Scientist: How does an antibody grip a surface of helix, strand and loop where many side chains are small or nonpolar and only a few are charged? That is the problem at this site on a bacterial MmcQ/YjbR family DNA-binding protein.

The target sequence is: MDRITVNPLTFADVCALAATLPSVEVGTSYGTPALKVRDKAFARLWEDGTTLVLKVPFAVRDHLLASAPATYFVTDHYLGYPAVLVRLGAANTEELTPLLEEAWRQVAPKRLLQEHERLHGDSKSQPG

The starting antibody Fv is: VH: EVQLVESGGGLVQPGGSLRLSCAASEFTSSNDVMSWVRQAPGKGLEWVSVIYGKNLTVYADSVKGRFTISRDSSKNTLYLQMNSLRAEDTAVYYCARGEYGLYFDYWGQGTLVTVSS VL: DIQMTQPPSPLFASVGDRVTITCRASQSIQNRLAWYQQKPGKAPKLLIYKASNLQSGVPSRFSGSGSETEFTLTISSLQPDDFATYYCQQDFDPYATFGQGTKVEIK

Predicted structure:
Amino acid sequence: MDRITVNPLTFADVCALAATLPSVEVGTSYGTPALKVRDKAFARLWEDGTTLVLKVPFAVRDHLLASAPATYFVTDHYLGYPAVLVRLGAANTEELTPLLEEAWRQVAPKRLLQEHERLHGDSKSQPG
Amino acid sequence: EVQLVESGGGLVQPGGSLRLSCAASEFTSSNDVMSWVRQAPGKGLEWVSVIYGKNLTVYADSVKGRFTISRDSSKNTLYLQMNSLRAEDTAVYYCARGEYGLYFDYWGQGTLVTVSS
Amino acid sequence: DIQMTQPPSPLFASVGDRVTITCRASQSIQNRLAWYQQKPGKAPKLLIYKASNLQSGVPSRFSGSGSETEFTLTISSLQPDDFATYYCQQDFDPYATFGQGTKVEIK
């Protein structure tokens, strides 16, 4: 499996991908950069500087771990948390973008979710 | 070809406010990363703030809480609202653009802000 | 914060010299380093991005190398137009940090 090895993604690239989501701010969590909405983190850089900790439901994590283990993993520490670890050196923007939006939805206040749905007009016709 | 033109600089007293503008001739990507970078007279470059896309912002510690970056994509304009200005904010302020990151391939000519009593 | 360190200025050189300017990061930044040239009264100009990629329109006498914490800008044969100040800058984090600059002056 070949990934973008010449130009690995960084947390700065993740910020650019998340820039379309409402009210996202860059902050810190455990001394590393994090993406937050109203002080609730949905993504953060792991201490190694190259791995993203991303909030996902357990079922989504199980799928990611099974389908793309070169990119997605979990450690014993994170087993009980609804999160997956993403190797940014193996990730691609096409896969990561919708995961970031879903993570944002898990923490965004109800008011922001309603505004986001209104601006997209047809999102209520799930499933797509 | 993208051209960036800053305006709004001038002389202001400590504690005062200014709003800088940066007009762009065109934007070719929704992924543009826009920054303000300043340079005090005789000194080096100092990054001030960035806006990713529409509203994801990051600030240097030296300006956090006092400066606000924003952009109006309908006018192709970047803004920097500077409040509670201090003497150490005196600098030429550059508008800068990067297509997919904080490496800036386009720069404006700068606008001078002088904070002096 | 990631600190970027350049050797003290100025660096004296003659036309035709091979000039090497170094830049050190306080921690690994992979290849996320840019180099800029700035002349008095002018805005900076991007020369190199991602450590070694030459920006369009920049003469081929400029090159960049290095990774992780140690980076080098090389001018293979210095031209009169190259007397300027050179800044390194990291873009590994969602904020930028510049080195203090290295001024190349005529010997």
């Amino acid at each position: 499996m070949d990934r973008i090895t010449v130009n690995p993604l960084t947390f700065a690239d993740v910020c650019a991908l998340a820039a379309t989501l409402p009210s996202v701010e860059v902050g810190t969590s455990y001394g590393t950069p994090a993406l937050k909405v109203r002080d609730k983190a949905f993504a953060r850089l792991w201490e190694d500087g190259t791995t993203l900790v991303l909030k996902v439901p357990f079922a989504v994590r199980d799928h990611l771990l099974a389908s793309a283990p070169a990119t997605y993993f979990v450690t014993d520490h994170y087993l009980g948390y609804p999160a997956v670890l993403v190797r940014l050196g193996a990730a691609n923007t096409e896969e990561l973008t919708p995961l970031l939006e879903e993570a944002w939805r898990q923490v965004a206040p109800k008011r922001l979710l309603q505004e986001h749905e209104r601006l997209h007009g047809d999102s209520k016709s799930q499933p797509g | 070809e993208v051209q960036l033109v800053e305006s709004g600089g001038g002389l202001v007293q400590p504690g005062g406010s200014l709003r800088l503008s940066c007009a762009a001739s065109e934007f070719t990507s929704s992924n543009d990363v826009m920054s303000w970078v300043r340079q005090a007279p005789g000194k080096g470059l100092e990054w001030v703030s960035v806006i990713y896309g529409k509203n994801l912002t990051v600030y240097a510690d030296s300006v956090k809480g006092r400066f606000t970056i924003s952009r109006d994509s309908s006018k192709n304009t970047l803004y920097l609202q500077m409040n509670s200005l201090r003497a150490e904010d005196t600098a030429v302020y550059y508008c800068a653009r990067g297509e997919y990151g904080l490496y800036f391939d386009y720069w404006g000519q700068g606008t001078l802000v002088t904070v002096s009593s | 914060d990631i600190q970027m360190t350049q050797p003290p200025s100025p660096l004296f050189a003659s036309v035709g010299d091979r000039v090497t300017i170094t830049c050190r990061a306080s921690q690994s930044i992979q290849n996320r380093l840019a180099w800029y040239q700035q002349k008095p009264g002018k805005a900076p100009k991007l020369l190199i991005y991602k450590a070694s990629n030459l920006q369009s329109g920049v003469p081929s006498r400029f090159s960049g190398s290095g990774s992780e914490t140690e980076f080098t800008l090389t001018i293979s044969s210095l031209q009169p137009d190259d007397f300027a100040t050179y800044y390194c800058q990291q873009d590994f984090d969602p904020y930028a940090t510049f080195g203090q600059g290295t001024k190349v002056e005529i010997k």

Numbering runs sequentially along each chain. HC marks the heavy chain and LC the light chain, and residues with neither label belong to the target.

Colleague: All structures and binding effects here are model predictions, so experiments might show something different.

Scientist: The first replacement is HC Y52F, in CDR-H2. The starting design has no reliable pose, so HC Tyr52 has no contacts to describe. Characterise the predicted outcome.

Colleague: Greatly improved predicted binding, making this the baseline. A credible complex appears, with HC Phe52 against the helix at Cys15 and Ala16. That nonpolar patch probably suits a bare ring better than one carrying a hydroxyl that needs a partner.

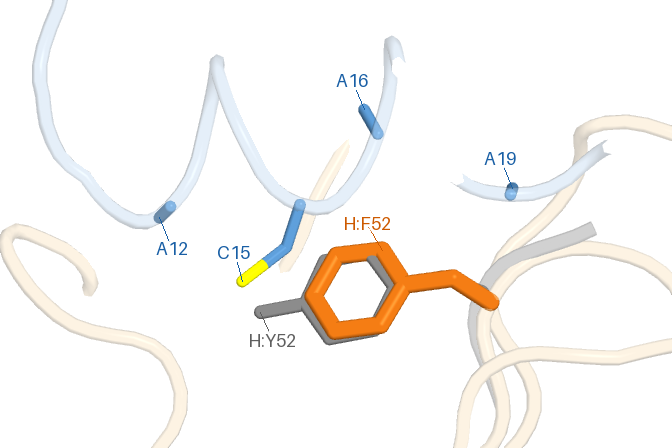
HC Y52F beside Ala12, Cys15, Ala16 and Ala19, with the old side chain gray, the new one orange and target residues blue. Here and below, any dashes link polar atoms that lie close in one sampled model; the discussion ignores those that don't recur across predictions.

Scientist: Next is HC F52D/N55L with LC D91K/P94Y. Besides HC Phe52, this changes HC Asn55, which hydrogen-bonds to the Ala19 and Thr20 backbone and touches Leu21 and Pro22. LC Asp91 grazes Ala12, and LC Pro94 rests on Phe11, Cys15 and Val26. What's the verdict?

Colleague: Unfavorable: far weaker predicted binding, with no dependable pose. Putting charge on a nonpolar patch and removing a hydrogen-bonding amide could both hurt, but neither is isolated.

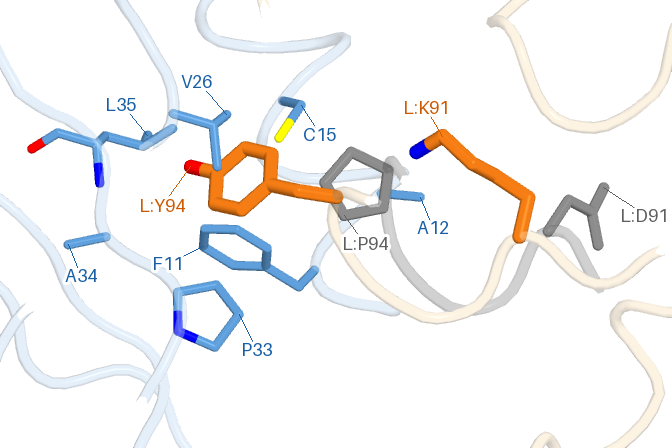
LC P94Y/D91K laid onto the baseline pose, near Phe11, Ala12, Cys15, Val26, Pro33 and Leu35.

Scientist: Take HC L56F/Y100T with LC F92L/Y95M. HC Leu56 sits against Cys15, Ala18, Ala19 and Val24, while HC Tyr100 has no steady contact. LC Phe92 meets Thr10 through packing and a backbone hydrogen bond, and LC Tyr95 brushes Val26, Gly27 and Pro33. Does predicted binding rise?

Colleague: No, it falls sharply, and the docking becomes uncertain. A ring may crowd the space HC Leu56 fills, though the other replacements could equally be responsible.

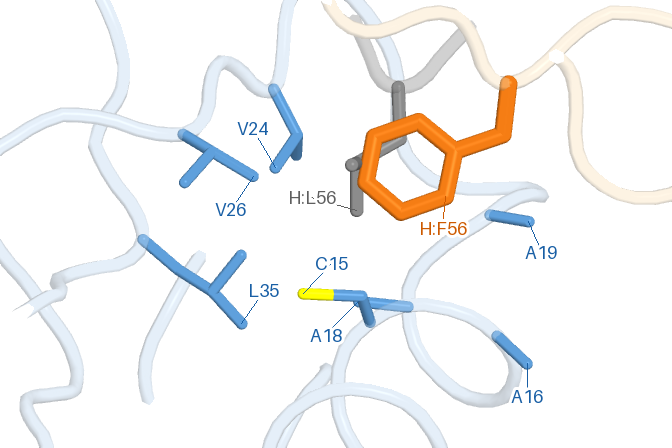
HC L56F among Cys15, Ala16, Ala18, Ala19, Val24, Val26 and Leu35.

Scientist: How would you characterise HC Y100K alone, replacing that noncontacting CDR-H3 tyrosine?

Colleague: Severely impaired binding in the model, which no longer settles on a pose. The contacts don't explain it.

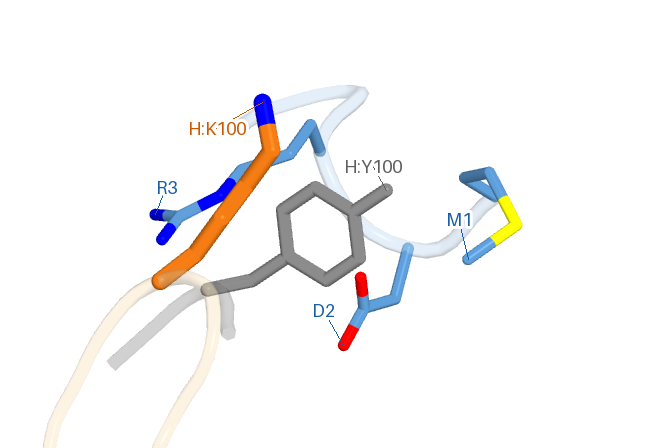
HC Y100K laid onto the baseline pose, near Met1, Asp2 and Arg3.

Scientist: This round combines HC Y103R with LC Y49R/D93E/Y95M. HC Tyr103 and framework LC Tyr49 make no lasting contact, LC Asp93 skims Ala12, and LC Tyr95 lightly meets Val26, Gly27 and Pro33. What's the verdict?

Colleague: Unfavorable: weaker predicted binding. LC Met95 packs against Val26 and Pro33, LC Glu93 grazes Ala12, Pro33 and Leu45, and neither arginine engages the target. Closer local packing evidently need not improve the whole design.

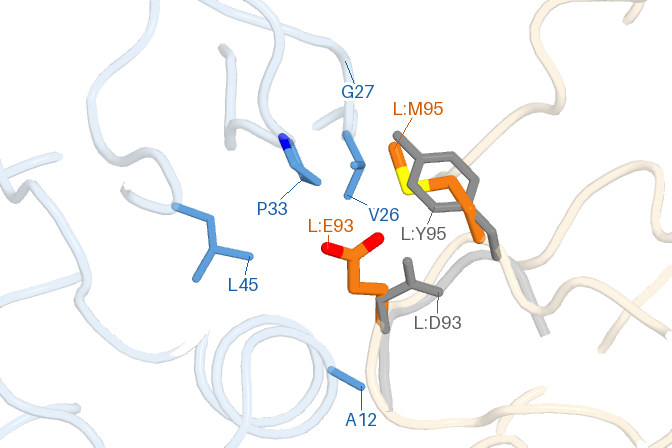
LC Y95M/D93E near Ala12, Val26, Gly27, Pro33 and Leu45.

Scientist: Consider HC L56I/Y103W with LC R32E/D91F. HC Leu56 lies between helix and strand, HC Tyr103 is unengaged, and LC Asp91 grazes Ala12. LC Arg32 hydrogen-bonds to the Pro8 backbone, touches Thr10 and forms a salt bridge with Asp13. Determine whether predicted binding rises.

Colleague: No, it drops steeply, leaving no trustworthy complex. Reversing the charge opposite Asp13 is a plausible cause, though it is not tested separately.

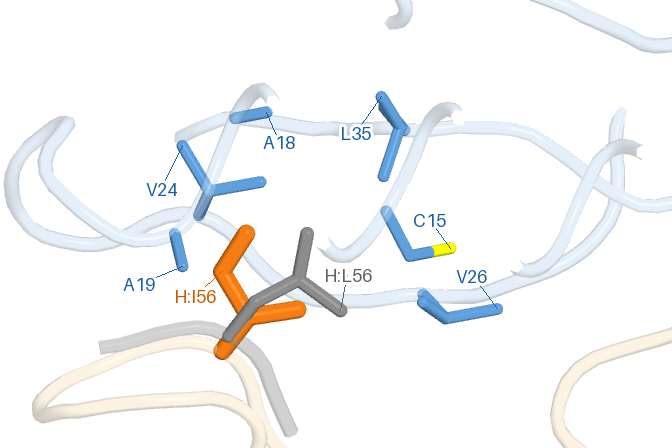
HC L56I among Cys15, Ala18, Ala19, Val24, Val26 and Leu35.

Scientist: Now LC D93S, in CDR-L3, where the aspartate only skims Ala12. Characterise the outcome.

Colleague: Essentially unchanged predicted binding, so the baseline stays. LC Ser93 skims Ala12 too, and LC Tyr95 settles against Val26. The carboxylate apparently contributes little.

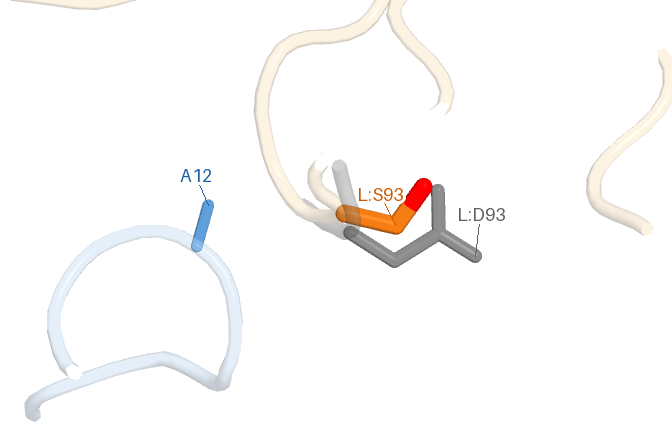
LC D93S beside Ala12.

Scientist: What's the verdict on HC V33I/N55R/Y100G with LC L33V? Of the old residues, only HC Asn55 holds the target, along Ala19 to Pro22.

Colleague: Unfavorable: the model expects weaker binding. HC Arg55 keeps only the Pro22 contact, and the other new residues stay unengaged. HC Thr57 loses its backbone hydrogen bonds with Val24 and Val26, and HC Tyr59 leaves Glu25. The short asparagine may help align CDR-H2 with the target strand, although the accompanying replacements cloud that inference.

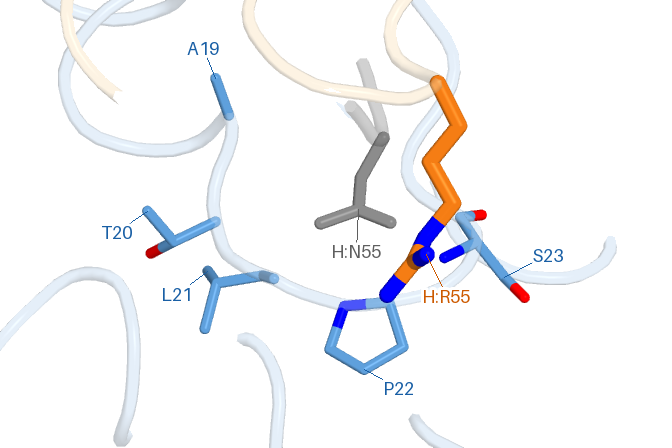
HC N55R beside Ala19, Thr20, Leu21, Pro22 and Ser23.

Scientist: Then comes HC F52L/N55S/E99R with LC D93N. HC Phe52 covers Cys15 and Ala16, HC Asn55 bonds to target backbone, HC Glu99 has no steady partner, and LC Asp93 grazes Ala12. Does predicted binding rise?

Colleague: No, it falls a long way, and no convincing pose remains. Leucine lacks the flat ring and serine has less reach than asparagine, so both may loosen CDR-H2, but blame cannot be assigned.

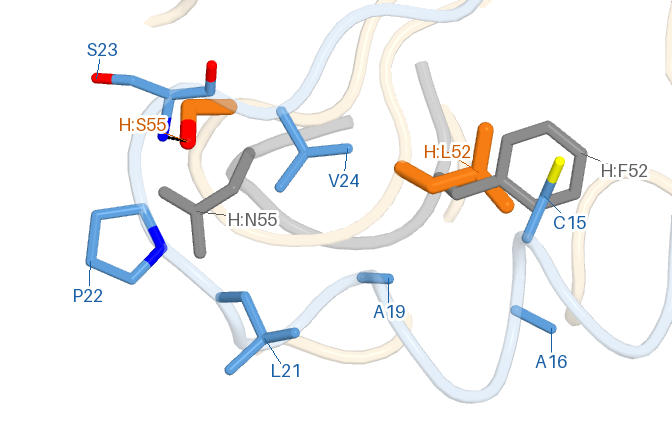
HC N55S/F52L near Cys15, Ala16, Ala19 and Leu21 through Val24.

Scientist: Characterise LC L33V by itself. This CDR-L1 leucine has no stable target contact.

Colleague: About the same predicted binding, and the baseline stands. The valine makes no contact either, so it is unlikely to explain the earlier decline on its own.

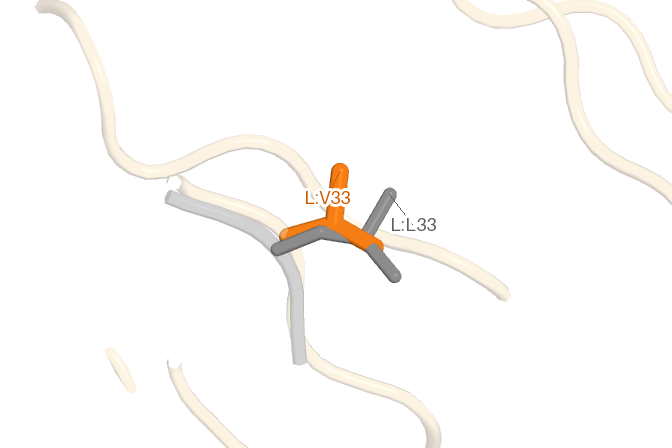
LC L33V, with no target residue close enough to draw.

Scientist: And the verdict on HC G101H, at a CDR-H3 glycine with no steady target contact?

Colleague: Unfavorable: much weaker predicted binding, with the placement now unreliable. No lost contact accounts for it. Perhaps the loop needs glycine's flexibility or has no room for a side chain.

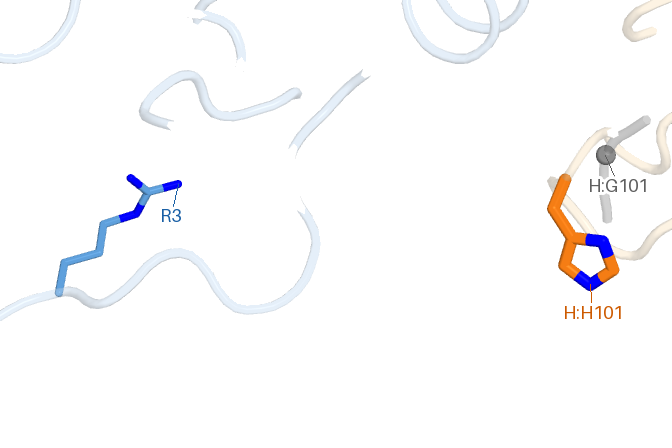
HC G101H near Arg3.

Scientist: Next, HC L56P/L102F with LC R32S/D91E. HC Leu56 contacts Cys15, Ala18, Ala19 and Val24, and LC Arg32 engages Pro8, Thr10 and Asp13. HC Leu102 and LC Asp91 just reach Ala12. Determine whether predicted binding rises.

Colleague: No, it falls. HC Pro56 trades Ala19 for Glu25, Val26 and Leu35, HC Phe102 packs against Ala12, and LC Phe92 gains Gly49. However, LC Ser32 merely brushes Thr10, LC Glu91 only grazes Thr10 and Ala12, and HC Asn55 loses its hold on Ala19, Thr20 and Leu21. The added packing probably cannot repay the lost hydrogen bonds and salt bridge.

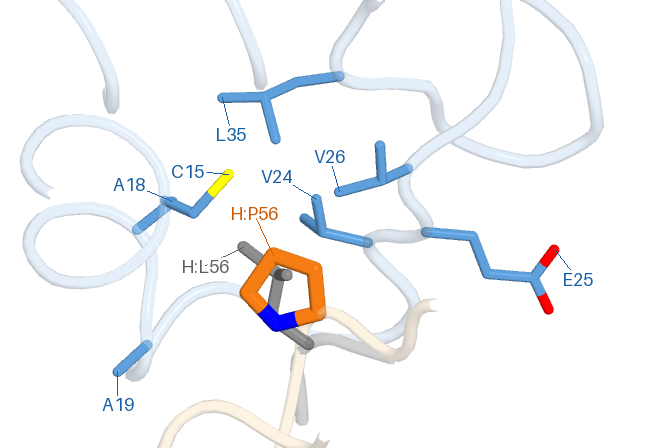
HC L56P among Cys15, Ala18, Ala19, Val24, Glu25, Val26 and Leu35.

Scientist: HC Tyr59, in CDR-H2, lies against Glu25. Characterise HC Y59V.

Colleague: Impaired predicted binding. The valine makes no steady contact, and HC Asn55 loses its Thr20 hydrogen bond and its packing with Leu21 and Pro22. The long aromatic side chain seems to steady the loop beyond its own contact.

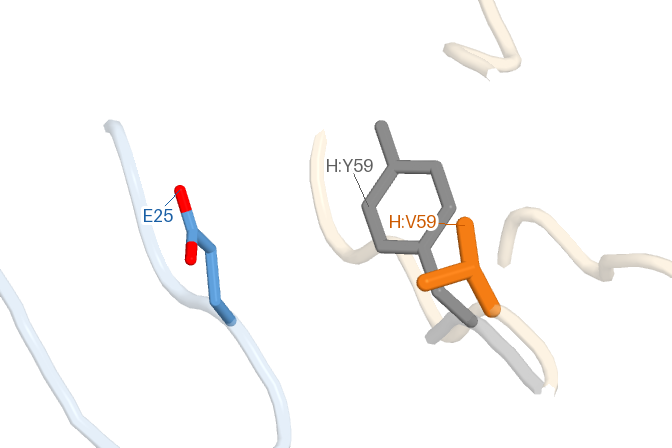
HC Y59V beside Glu25.

Scientist: Take HC Y100K with LC F92Y/D93S/A96L. LC Phe92 packs and backbone-bonds with Thr10, LC Asp93 skims Ala12, and HC Tyr100 and LC Ala96 are unengaged. What's the verdict?

Colleague: Favorable: far stronger predicted binding, and this becomes the baseline. LC Tyr92 and LC Ser93 keep the old contacts, while HC Lys100 and LC Leu96 make none. Elsewhere, HC Lys64 and LC Gln30 gain hydrogen bonds to the backbone of Val26 and Pro8, respectively, and LC Tyr95 packs against Val26. LC Arg32 stops packing with Thr10, and LC Pro94 with Val26.

The loops may be seated differently, but no single replacement earns the credit. Alone, HC Y100K is predicted to be very harmful and LC D93S neutral, so context matters.

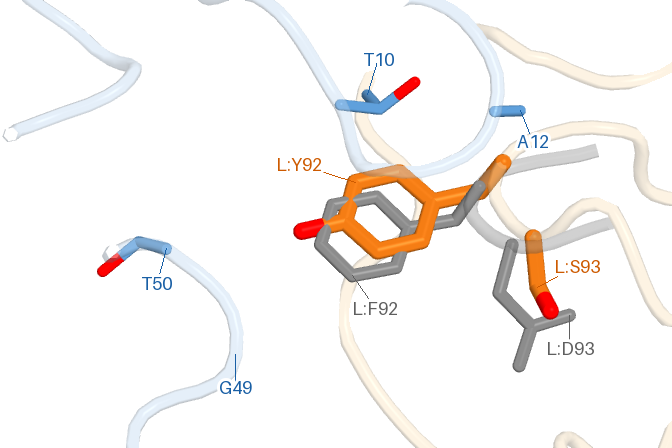
LC F92Y/D93S near Thr10, Ala12, Gly49 and Thr50.

Scientist: On that baseline, consider HC L56P with LC R32Y/S93G/Y95R. HC Leu56 contacts Cys15, Ala18 and Val24, and LC Arg32 bonds to Pro8 and Asp13. LC Ser93 grazes Ala12, and LC Tyr95 rests on Val26 and Pro33. Does predicted binding rise?

Colleague: No, it falls heavily, and the model cannot place the antibody with confidence. Removing the salt bridge and bringing charge to a nonpolar contact are plausible causes, neither isolated.

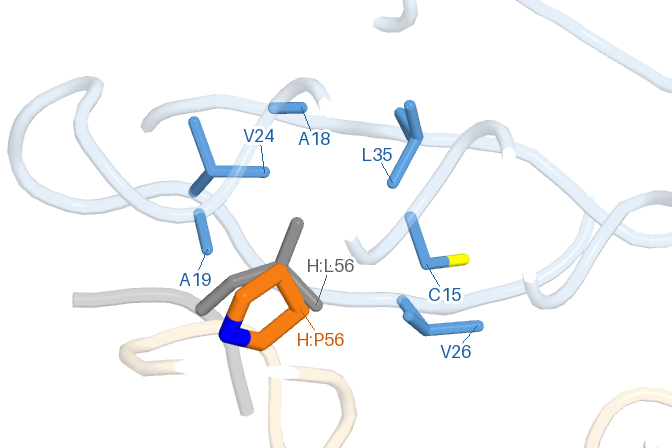
HC L56P near Cys15, Ala18, Ala19, Val24, Val26 and Leu35.

Scientist: Which design comes out best overall?

Colleague: The one carrying HC Y52F/Y100K and LC F92Y/D93S/A96L, with a confidently modelled interface and far better predicted binding than the start.

Its sequences are: VH: EVQLVESGGGLVQPGGSLRLSCAASEFTSSNDVMSWVRQAPGKGLEWVSVIFGKNLTVYADSVKGRFTISRDSSKNTLYLQMNSLRAEDTAVYYCARGEKGLYFDYWGQGTLVTVSS VL: DIQMTQPPSPLFASVGDRVTITCRASQSIQNRLAWYQQKPGKAPKLLIYKASNLQSGVPSRFSGSGSETEFTLTISSLQPDDFATYYCQQDYSPYLTFGQGTKVEIK

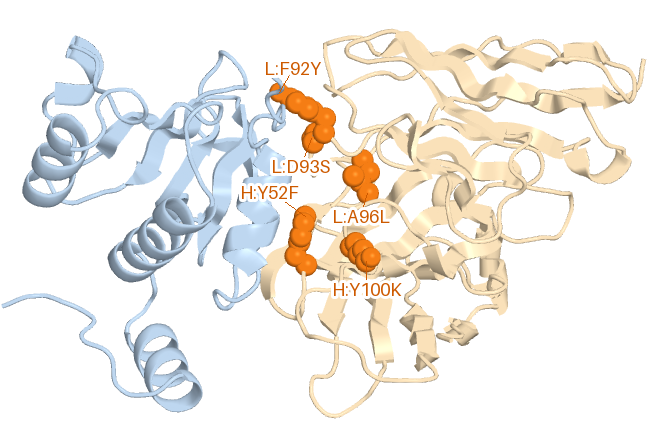
The final complex, with the target pale blue, the binder pale orange and side chains that differ from the start as orange spheres.

Scientist: So what does this target want from a binder?

Colleague: The predictions favor nonpolar packing on the helix, flanked by hydrogen bonds to target backbone. HC Phe52 supplies a hydroxyl-free ring over Cys15, Ala16 and Ala19, supported by aliphatic HC Leu56 and compact LC Pro94 around Cys15. HC Asn55 offers a short amide to the Ala19 backbone, and its own backbone and that of HC Thr57 pair with the strand spanning Val24 to Val26. Along that strand, HC Val58 and LC Tyr95 cover Val26, aromatic HC Tyr59 lies against Glu25, and HC Lys64 adds a hydrogen bond.

On the other flank, the models favor amides at LC Gln30 and LC Asn31 for Pro8 and Asn7, positive LC Arg32 opposite Asp13, and aromatic LC Tyr92 on Thr10.

They most directly disfavor tyrosine at HC position 52, valine at HC 59 and histidine at HC 101. Replacing HC Asn55, HC Leu56 or LC Arg32 also looks risky, though that evidence comes only from combinations. Avoid assuming that a residue without contacts is free to change, or that lysine at HC 100 is tolerated without its accompanying LC replacements.